The starting design was an antibody Fv set against a winged helix DNA-binding domain-containing protein.

Target: MPELPELNPVIHGKLRLALLSLLSGVDEAEFTWLRSRTGSTDGNLGAQLMKLEEAGYVTVEKRFVQRKPQTLYRMTEAGRAALTEYVQALKQLLGGAIVS

Starting design: VH: DVQLQESGPSLVKPSQTLSLTCSVTGDSITSGAWSWIRKFPGNRLEYMGYVLSLGSTYYNPSLKSRISITRDTSKNQYYLDLNSVTTEDTATYYCANGSLKYWGQGTLVTVSA VL: DIVLTQSPATLSVTPGNSVSLSCRASQSVYKVLHWYQQKSHESPRLLIKYADELLSGIPSRFSGSGSGTDFTLSINSVETEDFGMYFCQQGHSLPYTFGGGTKLEIK

H: and L: mark the binder's heavy and light chains, each numbered sequentially, and unprefixed residues belong to the target. Every structure here was computed, and every statement about binding comes from prediction rather than measurement.

CDR-H2 lay along the target helix bearing Ala81, Ala82 and Glu85, while CDR-H1 and CDR-H3 met another helix at Ala55 and Glu54. The light chain covered neighboring Glu53 and the strand from Thr59 to Lys62. Each variant was built on, and compared with, the best design so far, called the reference.

## Variant 1: L:Tyr50Asp

After L:Tyr50Asp, the binder was predicted to hold the target far more loosely than the reference did. This CDR-L2 tyrosine had hydrogen-bonded to Glu53 and rested against Glu53, Thr59 and Val60. The variant could not be placed reliably, but trading a broad ring for a negative charge near a glutamate was a plausible cause.

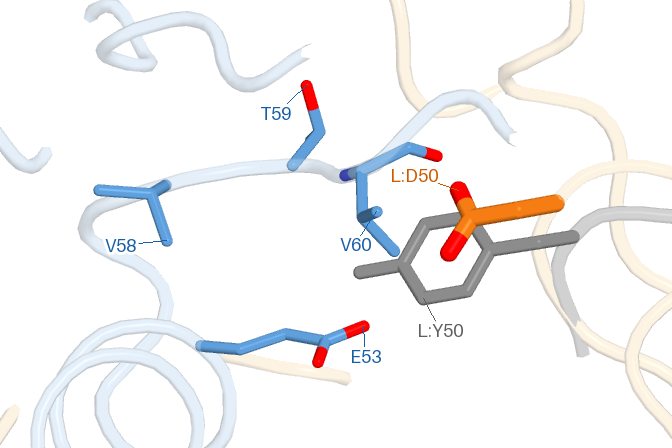
L:Tyr50Asp with Glu53, Val58, Thr59 and Val60, showing the old side chain in gray, the new one in orange and target residues in blue. Here and below, any dashes link polar atoms that lie close in one sampled model; the text counts only contacts that most of the models share.

## Variant 2: L:Gly91Phe

L:Gly91Phe, in CDR-L3, was a predicted improvement on the reference. Glycine had only grazed Thr59, whereas phenylalanine lay against it, probably filling vacant space over the strand. Elsewhere, H:Ser53 settled against Asn8. The edit was carried forward.

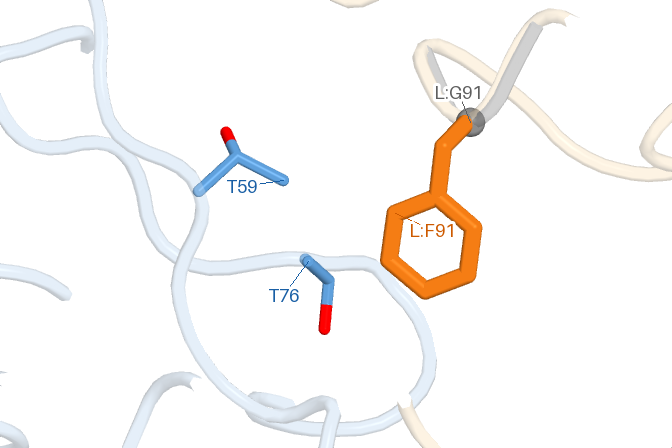
L:Gly91Phe with Thr59 and Thr76.

## Variant 3: L:Tyr50Lys

Following L:Tyr50Lys, predicted binding was greatly reduced. Lysine might in principle have paired with Glu53, but no dependable model of the complex emerged. A flexible, charged chain was apparently no substitute for the ring over Thr59 and Val60.

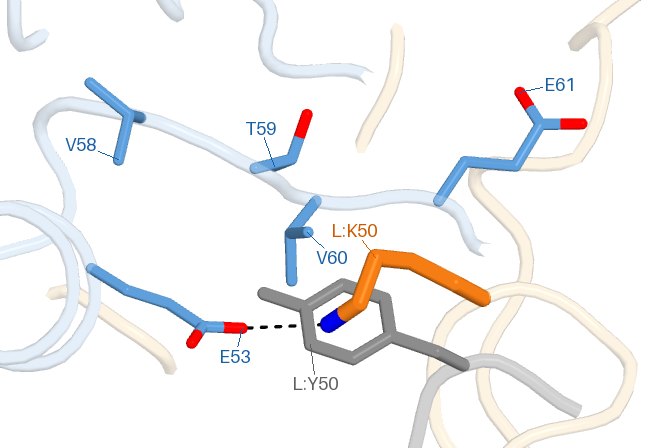
L:Tyr50Lys with Glu53 and Val58 through Glu61.

## Variant 4: L:Tyr50Arg

With L:Tyr50Arg, the binder was expected to bind much less tightly. Arginine offers a flat end group that can donate hydrogen bonds, yet the binding arrangement was again uncertain. Charges of both signs had now fared badly, suggesting that tyrosine's shape and neutrality mattered.

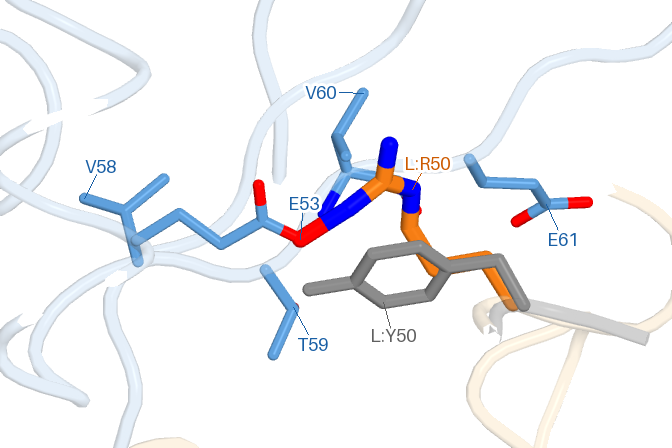
L:Tyr50Arg with Glu53 and Val58 through Glu61.

## Variant 5: L:Lys31Asn

When it came to L:Lys31Asn, in CDR-L1, modelled binding got worse. Both side chains lay against Glu61, but the hydrogen bond moved from the backbone of Lys62 to that of Val60, and H:Ser53 eased away from Asn8. Lysine's reach, and perhaps its positive charge near Glu61, seemed to suit this strand better.

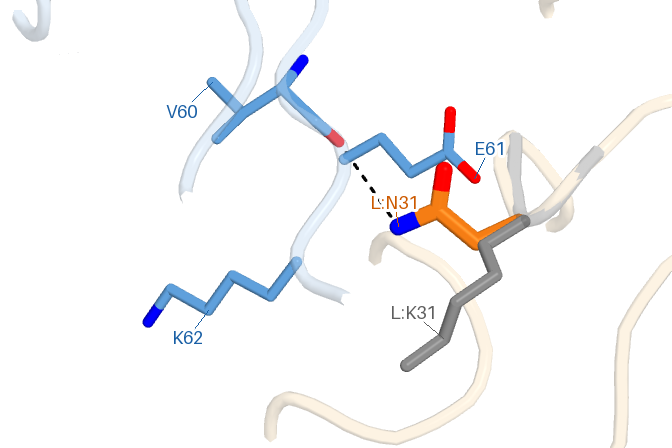
L:Lys31Asn with Val60, Glu61 and Lys62.

## Variant 6: H:Ala33Leu

As far as predicted binding went, H:Ala33Leu was about neutral. This CDR-H1 position gave up a backbone-to-backbone hydrogen bond with Ala55 and instead leaned on Gly56 and Tyr57, while L:Tyr30 gained contact with Arg74. The added packing may simply have offset the lost bond. Alanine was retained.

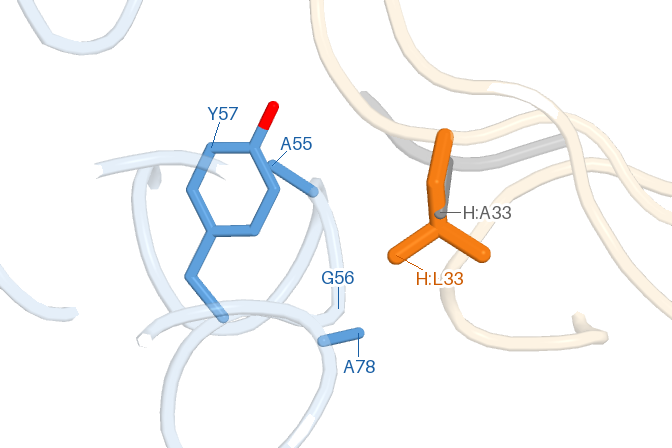
H:Ala33Leu with Ala55, Gly56, Tyr57 and Ala78.

## Variant 7: H:Ser99Arg

After H:Ser99Arg, in CDR-H3, the modelled hold on the target was looser than that of the reference. Serine had lain against Glu54 and hydrogen-bonded to its backbone. Arginine touched both Glu53 and Glu54 and formed a salt bridge with Glu53, but dropped that hydrogen bond.

Also lost were the bond from H:Ala33 to Ala55 and the packing of H:Thr30 with Pro9 and of H:Ser53 with Asn8. The long side chain probably displaced the heavy chain, costing more than the salt bridge returned.

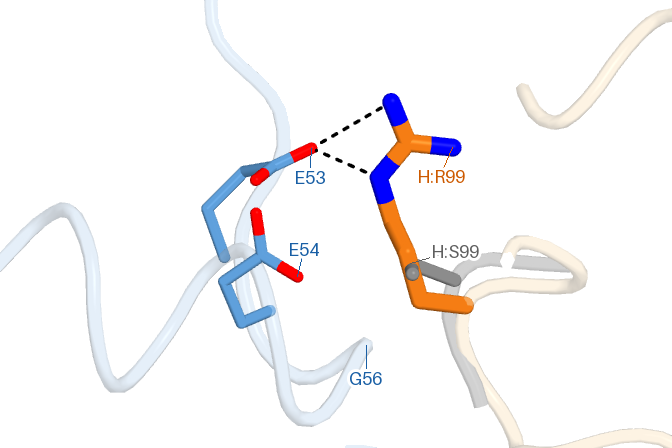
H:Ser99Arg with Glu53, Glu54 and Gly56.

## Variant 8: H:Leu54His

H:Leu54His, in CDR-H2, was a computed regression from the reference. Leucine had nestled against Glu6 and Glu85. Histidine kept the backbone hydrogen bond to Glu85, added another to the backbone of Glu6, and touched Leu7, Glu85 and Ala89. However, packing with Glu6 was lost, as was that of H:Ser53 with Asn8. The polar ring may have fitted less well, though the contacts did not clearly explain the decline.

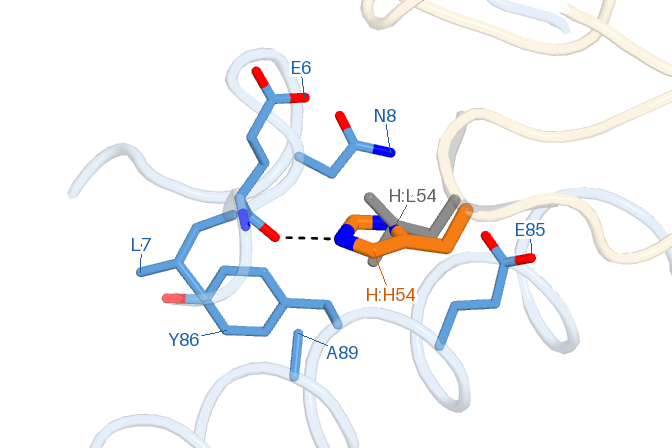
H:Leu54His with Glu6, Leu7, Asn8, Glu85, Tyr86 and Ala89.

## Variant 9: L:Tyr50Ala

Following L:Tyr50Ala, computed binding was reduced. Alanine only brushed Val60 and Glu61, leaving tyrosine's packing and its hydrogen bond to Glu53 unreplaced. New contacts of L:Lys49 with Glu53 and L:Phe91 with Thr76 did not compensate. The drop was smaller than with the charged replacements, suggesting that removing tyrosine was costly and that introducing a charge cost more still.

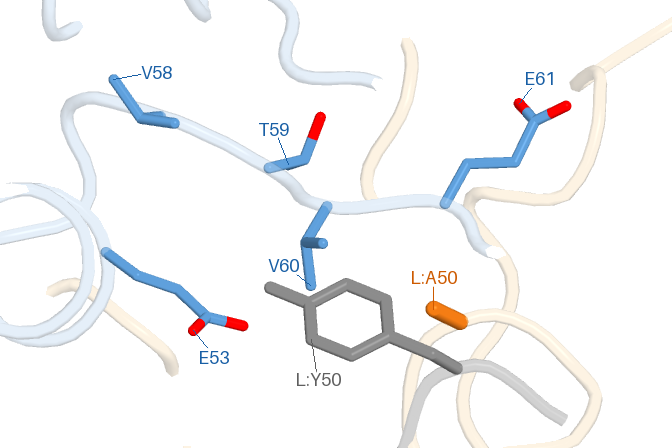
L:Tyr50Ala with Glu53 and Val58 through Glu61.

## Variant 10: H:Leu52Pro

With H:Leu52Pro, the binder was predicted to bind far less tightly. Leucine had covered Ala81, Ala82 and Glu85, where the small alanines leave room for a nonpolar side chain to approach the helix. The proline variant gave no trustworthy placement. Proline is shorter and constrains the backbone, so it may have both uncovered this patch and distorted CDR-H2.

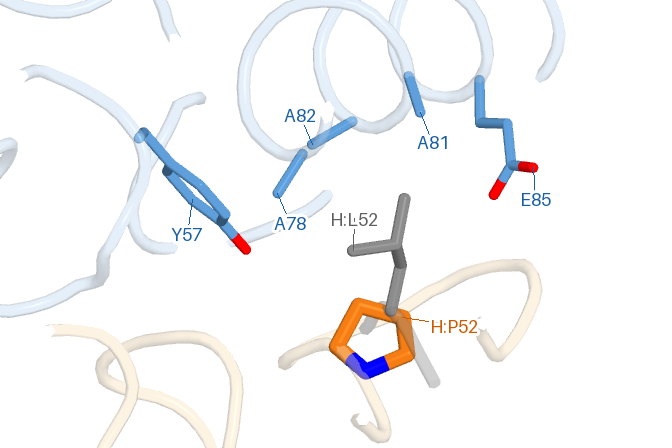
H:Leu52Pro with Tyr57, Ala78, Ala81, Ala82 and Glu85.

## Variant 11: L:Tyr50Asp

When L:Tyr50Asp was repeated, now alongside L:Phe91, predicted binding again got far worse. Once more the complex could not be modelled with confidence. The additional ring at Thr59 evidently could not stand in for tyrosine's contacts with Glu53, Thr59 and Val60.

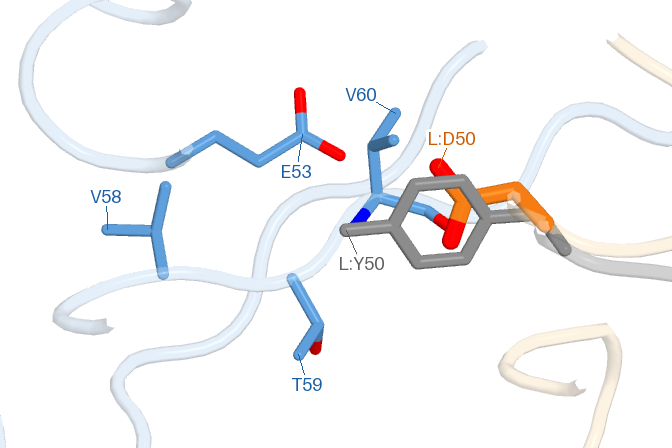
L:Tyr50Asp with Glu53, Val58, Thr59 and Val60.

## Variant 12: L:Tyr30Arg

For predicted binding, L:Tyr30Arg was beneficial. In the reference, this CDR-L1 tyrosine only skimmed Glu61 and Arg74. Arginine formed salt bridges with Glu28 and Glu61 and lay against Arg74. It also came near the positive charges of Arg63 and Arg74, but pairing with the glutamates apparently outweighed any repulsion. The edit joined L:Gly91Phe in the reference.

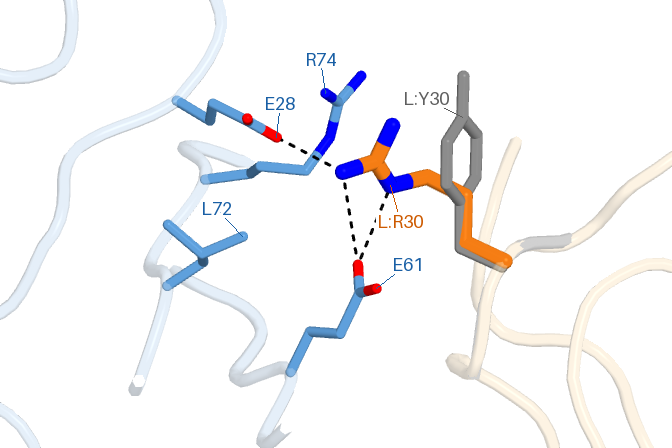
L:Tyr30Arg with Glu28, Glu61, Leu72 and Arg74.

## Variant 13: H:Ser99Asn

After H:Ser99Asn, the binder was expected to grip the target more tightly than the reference did. Serine had engaged only Glu54. Asparagine lay against both Glu53 and Glu54, hydrogen-bonded to Glu53, and made a backbone-to-backbone bond with Glu54. H:Leu52 lost its contact with Glu85, but CDR-H1 kept the contacts that arginine had disrupted. A compact amide seemed able to reach Glu53 without crowding the site, and the edit was kept.

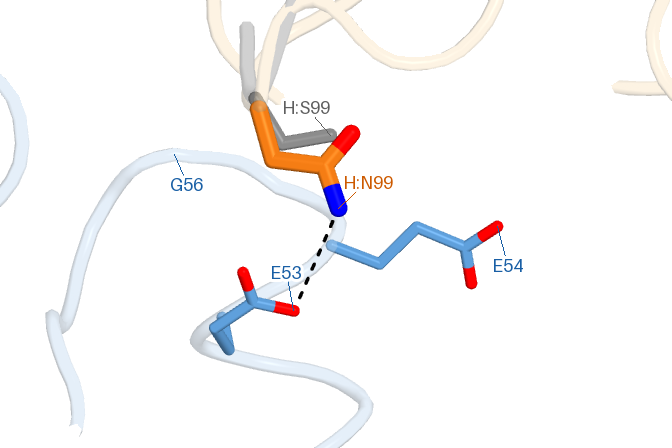
H:Ser99Asn with Glu53, Glu54 and Gly56.

## Variant 14: H:Ser31Val

H:Ser31Val, in CDR-H1, was a step back from the reference in modelled binding. Serine had been in light contact with Val10, Ala55 and Tyr57. Valine pressed against Val10, and the backbone of H:Gly32 gained a hydrogen bond to Tyr57. These apparent gains left the result unexplained, although a branched side chain may have suited the loop poorly.

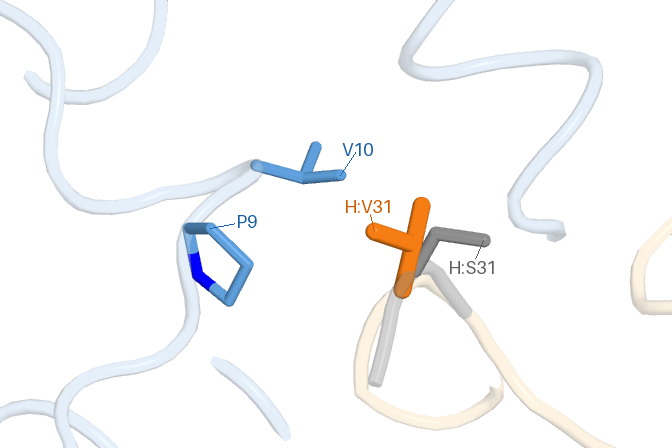
H:Ser31Val with Pro9 and Val10.

## Variant 15: L:Lys49His

Following L:Lys49His, a framework edit, predicted binding was essentially unaltered. Lysine's salt bridge with Glu53 gave way to a glancing contact, and H:Ser53 lost its hydrogen bond to Asn8. Meanwhile, L:Val32 gained contact with Glu61, and L:Glu53 with Lys62. The salt bridge was apparently dispensable or offset by these shifts. Lysine stayed in the reference.

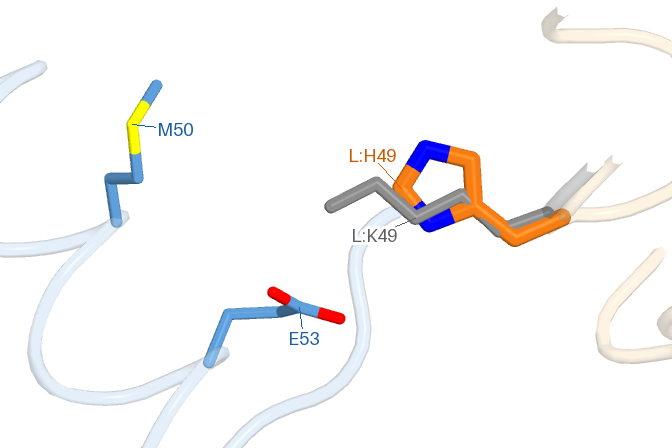
L:Lys49His with Met50 and Glu53.

## The final design and its interface

The best design combined L:Gly91Phe/L:Tyr30Arg/H:Ser99Asn. It had a confidently modelled interface and was predicted to bind far better than the starting design.

Final design: VH: DVQLQESGPSLVKPSQTLSLTCSVTGDSITSGAWSWIRKFPGNRLEYMGYVLSLGSTYYNPSLKSRISITRDTSKNQYYLDLNSVTTEDTATYYCANGNLKYWGQGTLVTVSA VL: DIVLTQSPATLSVTPGNSVSLSCRASQSVRKVLHWYQQKSHESPRLLIKYADELLSGIPSRFSGSGSGTDFTLSINSVETEDFGMYFCQQFHSLPYTFGGGTKLEIK

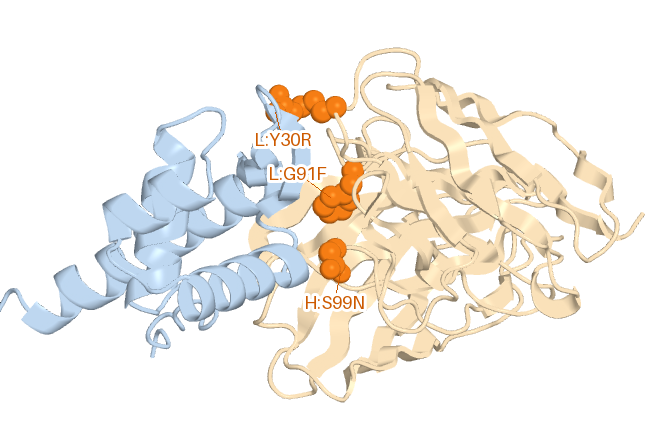
The whole final complex, with the target in pale blue, the binder in pale orange and side chains that differ from the start as orange spheres.

The predictions favored aromatic cover for the target's strand: tyrosine at L:50, spanning Thr59 and Val60 while hydrogen-bonding to Glu53, and phenylalanine at L:91 against Thr59. Near Glu61 they favored long, basic side chains, with lysine at L:31 and an arginine at L:30 that also reached Glu28. At Glu53 and Glu54 they preferred a compact, neutral hydrogen-bonding residue, asparagine, at H:99. They also favored keeping leucine at H:52, over Ala81 and Ala82, and at H:54, within a loop whose backbone bonded to Glu85.

Leucine at H:33 and histidine at L:49 were tolerated without predicted gain. The models argued most strongly against a charge at L:50 or proline at H:52, and also against alanine at L:50, asparagine at L:31, arginine at H:99, histidine at H:54 and valine at H:31. Although the site was rich in glutamates, added positive charge helped predicted binding only at L:30, where it replaced a lightly engaged residue and left the surrounding contacts intact.